The starting design is an antibody Fv set against a largely helical stretch of a pentatricopeptide repeat-containing protein from Cardamine amara subsp. amara.

Target sequence: MRESGLEPDSATFVSVLSAFAQTGAISLGSWVHQYIVCEGIDLNVKLGTALINLYSRCGDVGKAREVFDKMKETNVAAWTAMISAYGTHGYGKEASITF

Starting design: VH: EVQLVESGGGLVQPGRSLRLSCTTSGFTFSDYFMSWFRQAPGKGLEWVGFIINIEDWTTAEYAAFVKGRFTISRDDSRSIAYLQMTSLKPEDTAVYYCSRYDRRYRIYGYWGQGTLVTVSS VL: DILMTQTPLSLSVTPGQPASISCKSSQSNPFLRKLTRYYWYLQKPGQSPQLLIYETSKRYSGVPERFSGSGSGTDFTLKIRRVEAEDVGVYYCMQLLVARSTFGQGTKVEIK

Predicted complex (target, then binder):
């Protein structure tokens, strides 16, 4: 926990979200995303990228884009994840405009 | 002193709409998430949904039974939360409560007195 | 979806005697169990719910010391050491994940 040091840290969230993305567990991943938002955990580049990949693999490109737009910092990994989400799901025009 | 007062309940026919208000005072409304709960006559408590705002992120979430029929909104300038109900069904008959969510302690510690919604032909 | 199962659903207690209410969560995901918090509420006749216990065992402000909460994993207990007439009402356990709440069925406590 934040008060006791028993709460999961950012790296743990990245690992769990990556596992949920690989198994297609979007409802579980969505609960973790909501936890991150409600607890005020910063969407750093790694965490935001993990969420983008989760929603992309689950076919929710709209949610992936919402995450991308809310990230305070982005890098090549985050941009690549968003481009891949658009390309994989047939949104090539949107990918062009974004980049 | 913290106050939450629900209003807007009443008798309504199935298929109709109703908007409930949760008027608050005694605290900085924008610092809190707001939830709606309900309790059918003689039944237990049930969460309806919530609305959060964190900086520029405002979103609402709902229990599965809502199925797109209800919308929660908030007006931070007036310190009011709303529950817009549409396509009302007899099973929506309940006392509706609002409560504020304290993120620091993760509690629903303050509740309104409730407003009764009766959905009947 | 996640269920909270309370036992018993009804309890008649002689004044001054102890009462105990159990609650079990159906949350199966180990990671989500870590994020989930557990609560006890009392709804006195004709009143709104009032918080008694938060985070399994912490008494909310103004709650008498005769109320105590305990538990671990998915099993939680509320104890009232010495039931008083003012303790009558329906007791609910609640689990909270990200402000989403799920209540148990309620336990009606009344005085013999």
């Amino acid at each position: 926990m934040r008060e006791s040091g028993l709460e999961p840290d950012s790296a743990t969230f990245v690992s769990v979200l990556s596992a949920f993305a690989q198994t297609g567990a979007i409802s579980l991943g969505s609960w973790v995303h909501q936890y991150i938002v409600c607890e005020g955990i910063d969407l750093n580049v790694k965490l935001g990228t993990a969420l983008i990949n989760l929603y992309s693999r689950c076919g929710d490109v709209g949610k992936a884009r919402e995450v991308f737009d809310k990230m305070k910092e982005t890098n090549v990994a985050a941009w690549t994840a968003m481009i891949s989400a658009y390309g994989t799901h047939g949104y090539g025009k949107e990918a062009s405009i974004t980049f | 002193e913290v106050q939450l007062v629900e209003s807007g309940g009443g008798l309504v026919q199935p298929g109709r709409s109703l908007r409930l208000s949760c008027t608050t005072s005694g605290f900085t409304f924008s610092d809190y998430f707001m939830s709606w709960f309900r309790q059918a006559p003689g039944k237990g408590l049930e969460w309806v949904g919530f609305i959060i705002n964190i900086e520029d992120w405002t979103t609402a979430e709902y229990a599965a039974f809502v199925k797109g029929r209800f919308t929660i909104s908030r007006d931070d300038s007036r310190s009011i939360a709303y529950l817009q109900m549409t396509s009302l069904k007899p099973e929506d008959t309940a006392v509706y409560y609002c409560s504020r969510y304290d993120r620091r302690y993760r509690i629903y510690g303050y509740w309104g007195q409730g407003t009764l919604v009766t959905v009947s032909s | 979806d996640i269920l909270m199962t309370q036992t018993p659903l009804s309890l008649s207690v002689t004044p001054g005697q102890p009462a105990s209410i159990s609650c079990k969560s159906s949350q199966s995901n180990p990671f989500l169990r870590k994020l989930t918090r557990y609560y006890w509420y009392l709804q006195k006749p004709g009143q709104s719910p009032q918080l008694l216990i938060y985070e399994t065992s912490k008494r909310y402000s103004g709650v008498p010391e005769r109320f105590s909460g305990s538990g671990s994993g998915t099993d939680f207990t509320l104890k009232i050491r010495r039931v008083e007439a003012e303790d009558v009402g329906v007791y609910y356990c609640m689990q909270l994940l990200v402000a989403r709440s799920t209540f148990g069925q309620g336990t009606k406590v009344e005085i013999k």

Numbering runs sequentially along each chain. Binder residues are marked VH or VL, and unmarked residues belong to the target. Every structure and every effect on binding described here is predicted by computation, not measured.

CDR-L1 lies across a hydrophobic surface running from Pro8 to Tyr35, while CDR-L3 meets the helix bearing Trp31 and Gln34. VH gathers around Val37 and Cys38 and reaches Lys70, and arginines from both chains pair with nearby glutamates. Each variant is compared with the parent, the best design so far, which changes only where stated.

## Variant 1

The mutations are VL Leu32His + VL Arg37Tyr. The leucine rests against Leu28 and Trp31, and the arginine forms a salt bridge with Glu7. The variant scores below the parent and cannot be placed reliably on the target. A more polar side chain on a greasy patch and the removal of a charge partner could each be responsible.

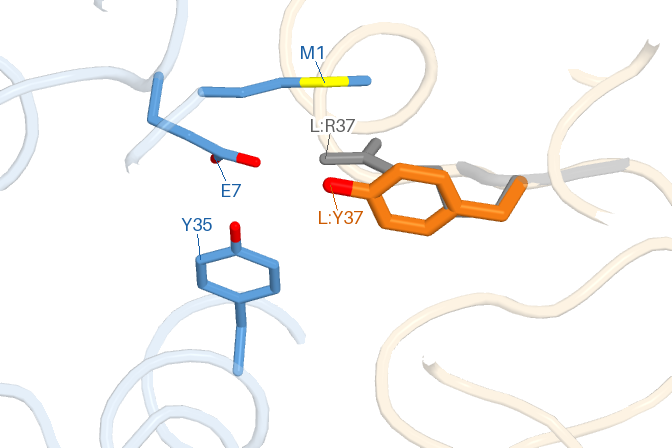
VL Arg37Tyr, overlaid on the parent's pose near Met1, Glu7 and Tyr35, with the old side chain gray, the new one orange and target residues blue. In every panel, a dashed line is a polar contact in that particular model; the discussion ignores those that don't recur across predictions.

## Variant 2

In VH Arg104Lys + VL Phe31Leu, the arginine only grazes Glu3, whereas the phenylalanine spans Pro8, Thr12, Phe13, Val16 and Val32. Predicted affinity decreases, and the binding geometry becomes uncertain. Since lysine keeps the charge, the lost aromatic ring is the likelier cause, though the pair cannot be separated.

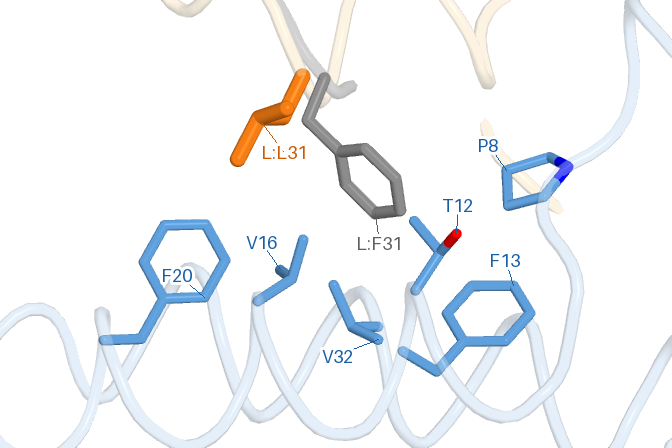
VL Phe31Leu with Pro8, Thr12, Phe13, Val16, Phe20 and Val32.

## Variant 3

VH Asp56Asn neutralizes a residue that makes a backbone hydrogen bond with Lys70. The variant scores level with the parent. The asparagine holds no lasting contact, while packing is added elsewhere, including VL Leu35 against Phe13. The bond appears dispensable, or else is compensated.

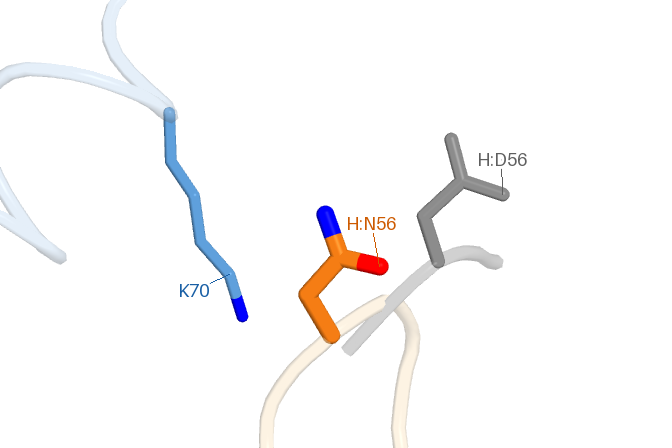
VH Asp56Asn beside Lys70.

## Variant 4

VL Leu35Gln replaces a side chain lying against Pro8 and Tyr35. This is a poorer predicted binder, with no dependable placement. Glutamine is similar in size, so the likely problem is its amide, which is costly to withdraw from water onto a nonpolar surface.

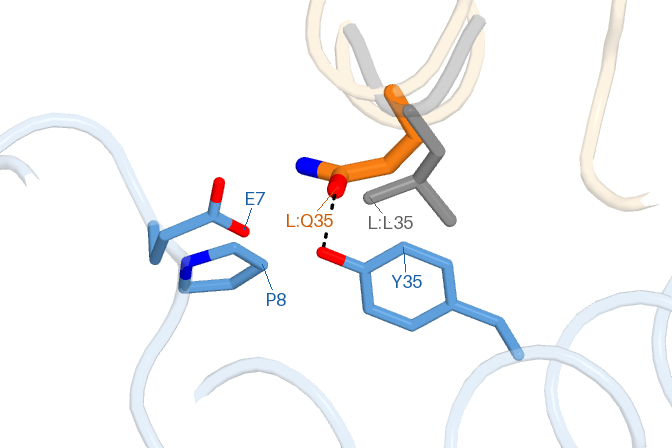
VL Leu35Gln with Glu7, Pro8 and Tyr35.

## Variant 5

VH Tyr101Asn + VH Arg103Asn alters CDR-H3, where the tyrosine brushes Glu39 and the arginine hydrogen-bonds to the backbone of Cys38. The variant is inferior by the score, and its position is unresolved. Asparagine may be too short to reach that backbone, or losing the tyrosine may unsettle the loop.

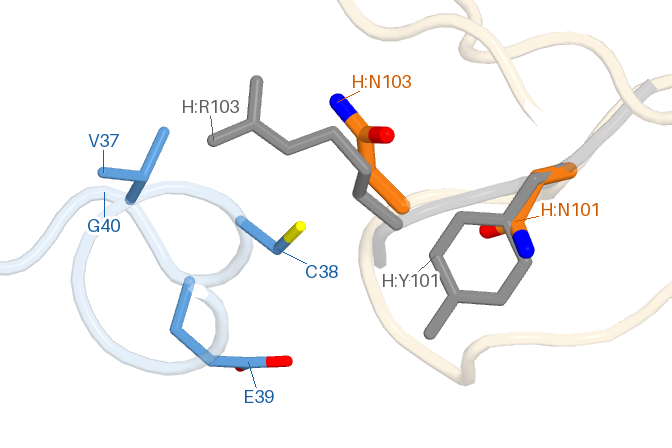
VH Arg103Asn and VH Tyr101Asn, overlaid on the parent's pose near Val37, Cys38, Glu39 and Gly40.

## Variant 6

VH Glu55Asp + VL Phe31Pro shortens a glutamate that scarcely reaches Lys72 and replaces the ring covering the patch around Phe13. The variant scores below the parent, without a trustworthy model of the complex. Proline offers less surface and constrains the backbone, making it the more plausible cause.

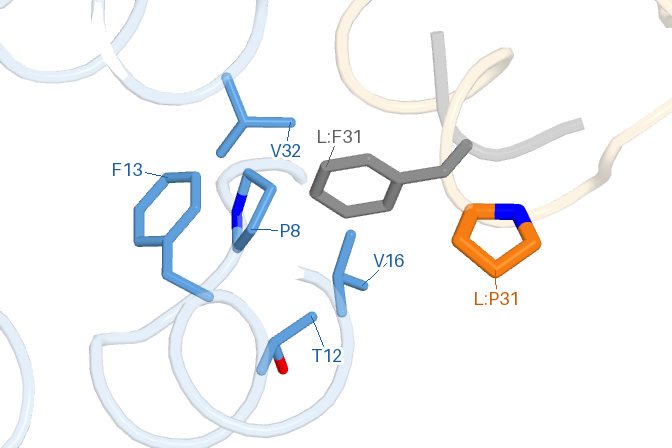
VL Phe31Pro with Pro8, Thr12, Phe13, Val16 and Val32.

## Variant 7

VH Phe33Leu + VL Leu32Ile changes the residues touching, respectively, Cys38 and the Leu28 and Trp31 pair. Predicted affinity decreases, and no convincing arrangement emerges. Both replacements are hydrophobic, which suggests that shape matters at one or both positions.

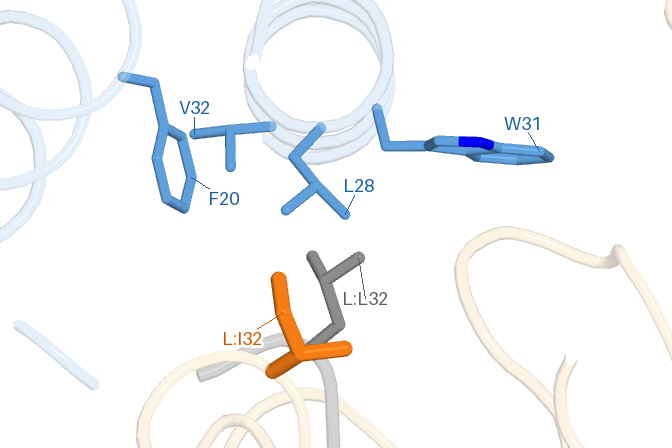
VL Leu32Ile with Phe20, Leu28, Trp31 and Val32.

## Variant 8

VL Val98Gly removes a CDR-L3 side chain that presses against Gln34, Tyr35 and Cys38. The variant is a far better predicted binder and becomes the parent. Glycine only skims those residues, and elsewhere VH Asp56 loses its bond to Lys70 and VL Phe31 leaves Val32. Lost contacts do not explain the gain. Valine may have crowded the helix, or glycine may permit a more favorable loop conformation.

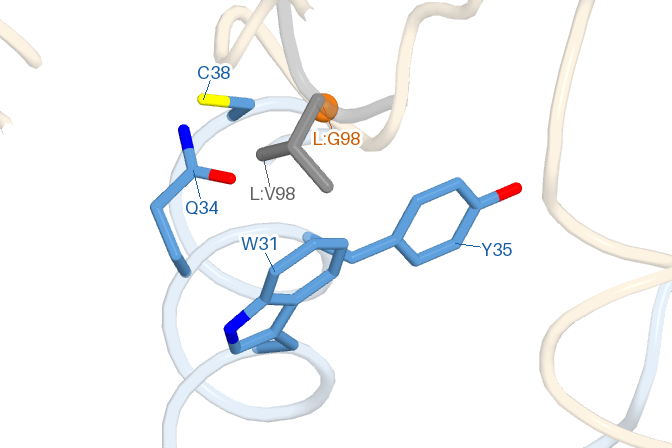
VL Val98Gly with Trp31, Gln34, Tyr35 and Cys38.

## Variant 9

VL Phe31Ile + VL Leu35Gln changes the ring over Pro8, Thr12, Phe13 and Val16, along with the leucine against Pro8 and Tyr35. The result is inferior by the score, and the binder shifts. Isoleucine reaches only Thr12 and Val16, and VL Leu32 lets go of Leu28. Glutamine keeps the leucine's neighbors and hydrogen-bonds to Tyr35, but this and other new bonds apparently cannot make up for thinner hydrophobic coverage.

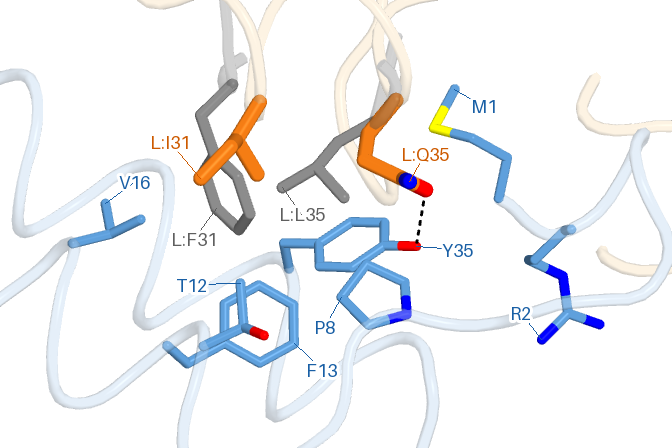
VL Phe31Ile and VL Leu35Gln with Pro8, Thr12, Phe13, Val16 and Tyr35.

## Variant 10

VL Gly98His puts a ring where the parent lightly touches Gln34, Tyr35 and Cys38. Predicted affinity decreases sharply. Histidine contacts these residues and Trp31, but VH Ile52 leaves Val37 and the salt bridge from VH Glu61 to Lys63 breaks. As with valine, a side chain here probably keeps the rest of the binder from seating well.

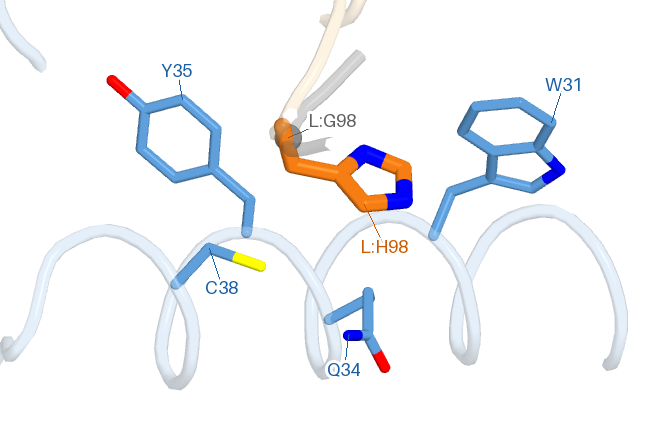
VL Gly98His with Trp31, Gln34, Tyr35 and Cys38.

## Variant 11

In VH Ile52Tyr + VL Arg100Glu, the isoleucine touches Val37 and the arginine lies along Trp31 and Gln34. The variant scores above the parent and replaces it. Tyrosine retains Val37, while glutamate stays against Trp31 and hydrogen-bonds to both it and Gln34. VL Phe31 also regains Val32. A carboxylate suits the NH donors of tryptophan and glutamine, although the tyrosine may contribute too.

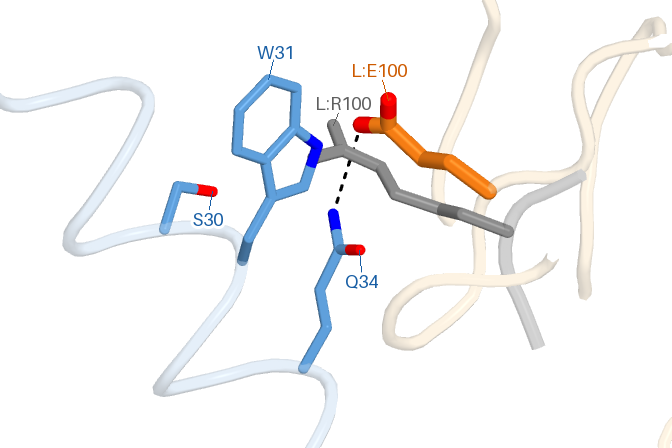
VL Arg100Glu with Ser30, Trp31 and Gln34.

## Variant 12

VH Phe33Trp + VL Leu97Ile enlarges a ring against Cys38 and moves the branch point of a side chain against Trp31. This is a much poorer predicted binder. Both residues keep their partners, but VH Phe50 loses Cys38, VH Glu61 loses packing with Gln34, and VL Arg37 loses its bridge to Glu7. One or both new shapes may push the surrounding interface out of alignment.

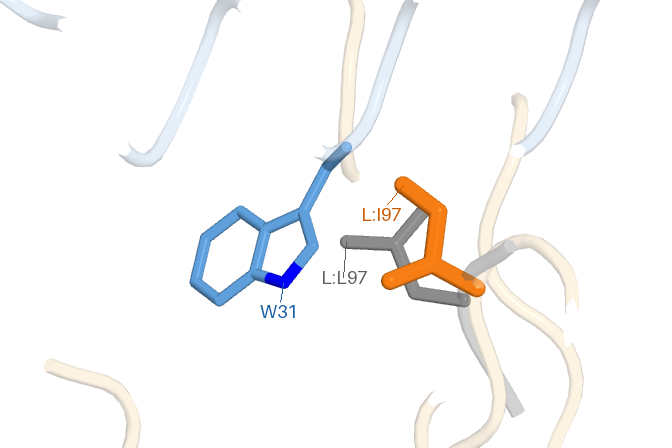
VL Leu97Ile beside Trp31.

## Variant 13

VH Thr58Val swaps a hydroxyl for a methyl on a residue with a backbone hydrogen bond to Glu66. Predicted affinity is essentially unchanged. Valine makes no persistent contact, and VH Trp57 leaves Leu43, so this edge of the interface seems forgiving.

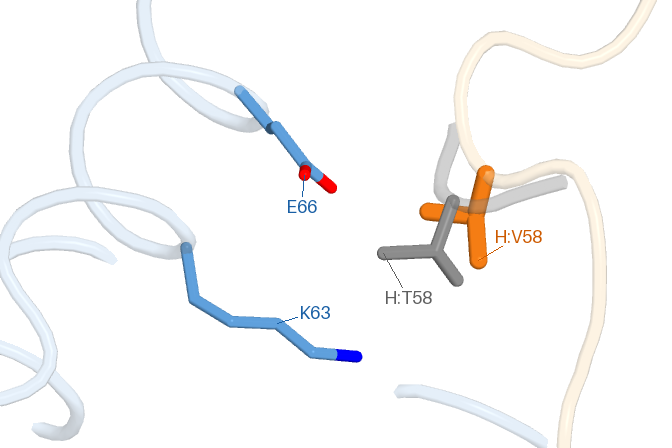
VH Thr58Val near Lys63 and Glu66.

## Variant 14

VL Leu35Phe enlarges the residue now touching Pro8, Phe13 and Tyr35. The variant scores far below the parent. The ring adds Trp31, but VL Phe31 moves off Pro8 toward Phe20 and Trp31, and VH Arg103 loses its hydrogen bond to Cys38. The extra bulk probably displaces neighbors that were already well placed.

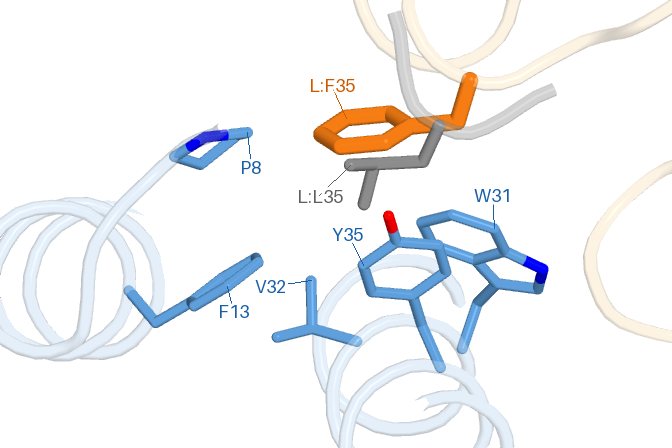
VL Leu35Phe with Pro8, Phe13, Trp31, Val32 and Tyr35.

## Variant 15

VH Phe50Trp + VL Leu32His alters a ring against Cys38 and the leucine against Leu28 and Trp31. The variant is markedly inferior by the score and cannot be positioned with confidence. Crowding at Cys38 or polarity at Leu28 could explain this. The histidine also appears in variant 1, but never alone.

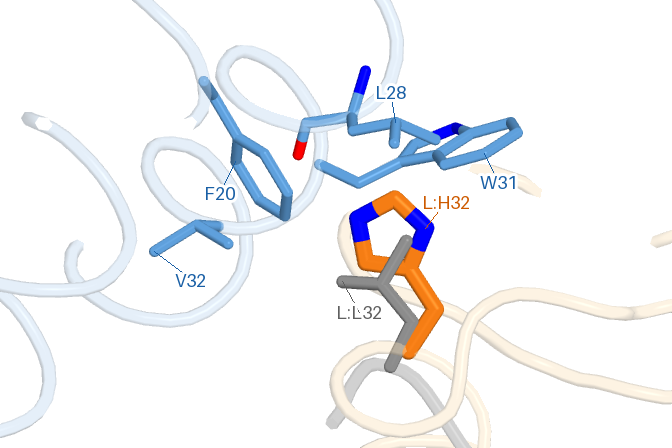
VL Leu32His, overlaid on the parent's pose near Phe20, Leu28, Trp31 and Val32.

## Variant 16

VH Ile107Asn + VL Leu35Ile combines a CDR-H3 position lacking any stable target contact with the leucine against Pro8, Phe13 and Tyr35. Predicted affinity increases, making this the new parent. VL Ile35 trades Phe13 for Val32, while the asparagine stays unengaged. VH Thr58 gains another hydrogen bond to Glu66 and VH Arg103 one to the Val37 backbone, though VH Arg106 approaches the like-charged Arg2. The gain could reflect better packing or an indirect effect on CDR-H3.

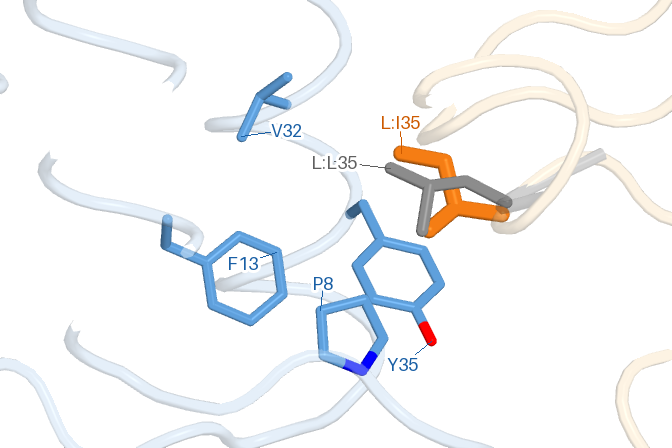
VL Leu35Ile with Pro8, Phe13, Val32 and Tyr35.

## Variant 17

VH Phe50Ser + VL Phe31Leu removes the ring against Cys38 and the one spanning Pro8, Thr12, Phe13, Val16 and Val32. The variant is a poorer predicted binder. Serine no longer engages the target, and leucine retains only Pro8 and Val16. Reduced hydrophobic burial at either site is a likely reason.

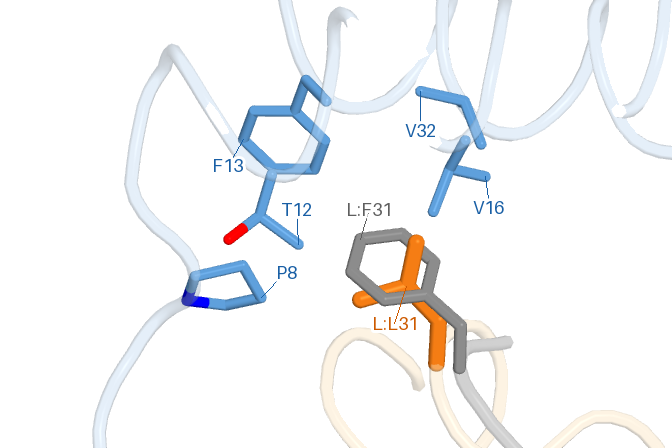
VL Phe31Leu with Pro8, Thr12, Phe13, Val16 and Val32.

## Variant 18

In VL Ile35Leu + VL Ala99Ser, the isoleucine touches Pro8, Val32 and Tyr35, and the alanine rests against Gln34 with a backbone hydrogen bond. The variant scores about the same as the parent, which is kept. Leucine returns from Val32 to Phe13. Serine and VL Glu100 add hydrogen bonds to Gln34, but VH Glu61 loses its own, so the changes may cancel. The tie also cautions against crediting the isoleucine alone for variant 16.

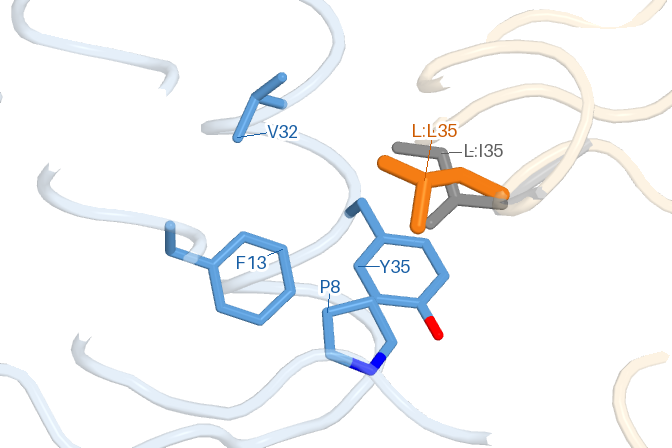
VL Ile35Leu with Pro8, Phe13, Val32 and Tyr35.

## The final design

The best design is variant 16, carrying VH Ile52Tyr + VH Ile107Asn + VL Leu35Ile + VL Val98Gly + VL Arg100Glu. It scores far above the starting design, and its interface is predicted with confidence.

Final design: VH: EVQLVESGGGLVQPGRSLRLSCTTSGFTFSDYFMSWFRQAPGKGLEWVGFIYNIEDWTTAEYAAFVKGRFTISRDDSRSIAYLQMTSLKPEDTAVYYCSRYDRRYRNYGYWGQGTLVTVSS VL: DILMTQTPLSLSVTPGQPASISCKSSQSNPFLRKITRYYWYLQKPGQSPQLLIYETSKRYSGVPERFSGSGSGTDFTLKIRRVEAEDVGVYYCMQLLGAESTFGQGTKVEIK

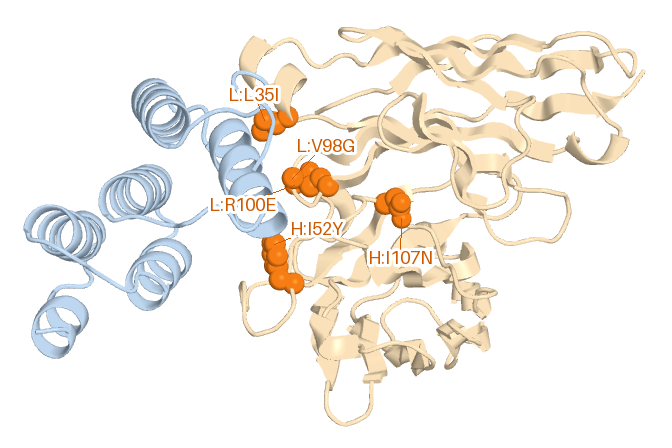
The final complex, with the target pale blue, the binder pale orange and side chains that differ from the start as orange spheres.

## What this target wants

The predictions favor closely fitted hydrophobic coverage from CDR-L1: phenylalanine at VL 31 over the patch around Phe13, leucine at VL 32 against Leu28 and Trp31, and isoleucine or leucine at VL 35 against Pro8 and Tyr35. Evidence for the first two comes only from paired mutations, whereas glutamine and phenylalanine at VL 35 each lower predicted affinity on their own.

The clearest predicted preference is for glycine at VL 98, facing Gln34, Tyr35 and Cys38. Nearby, the best design places VL Leu97 against Trp31 and offers hydrogen-bond acceptors, VL Glu100 and VH Glu61, to Trp31 and Gln34. Around Val37 and Cys38 it uses the aromatic VH Phe33, VH Phe50, VH Tyr52 and VH Trp57, with VH Arg103 reaching the target backbone. VH 56 and VH 58 tolerate the similar-sized replacements tried.

The predictions argue against polar residues on the hydrophobic face, smaller residues at VL 31, extra bulk at VL 35 or VL 98 and, less certainly, tryptophan beside Cys38. They favor added contacts only where the neighboring residues can stay seated.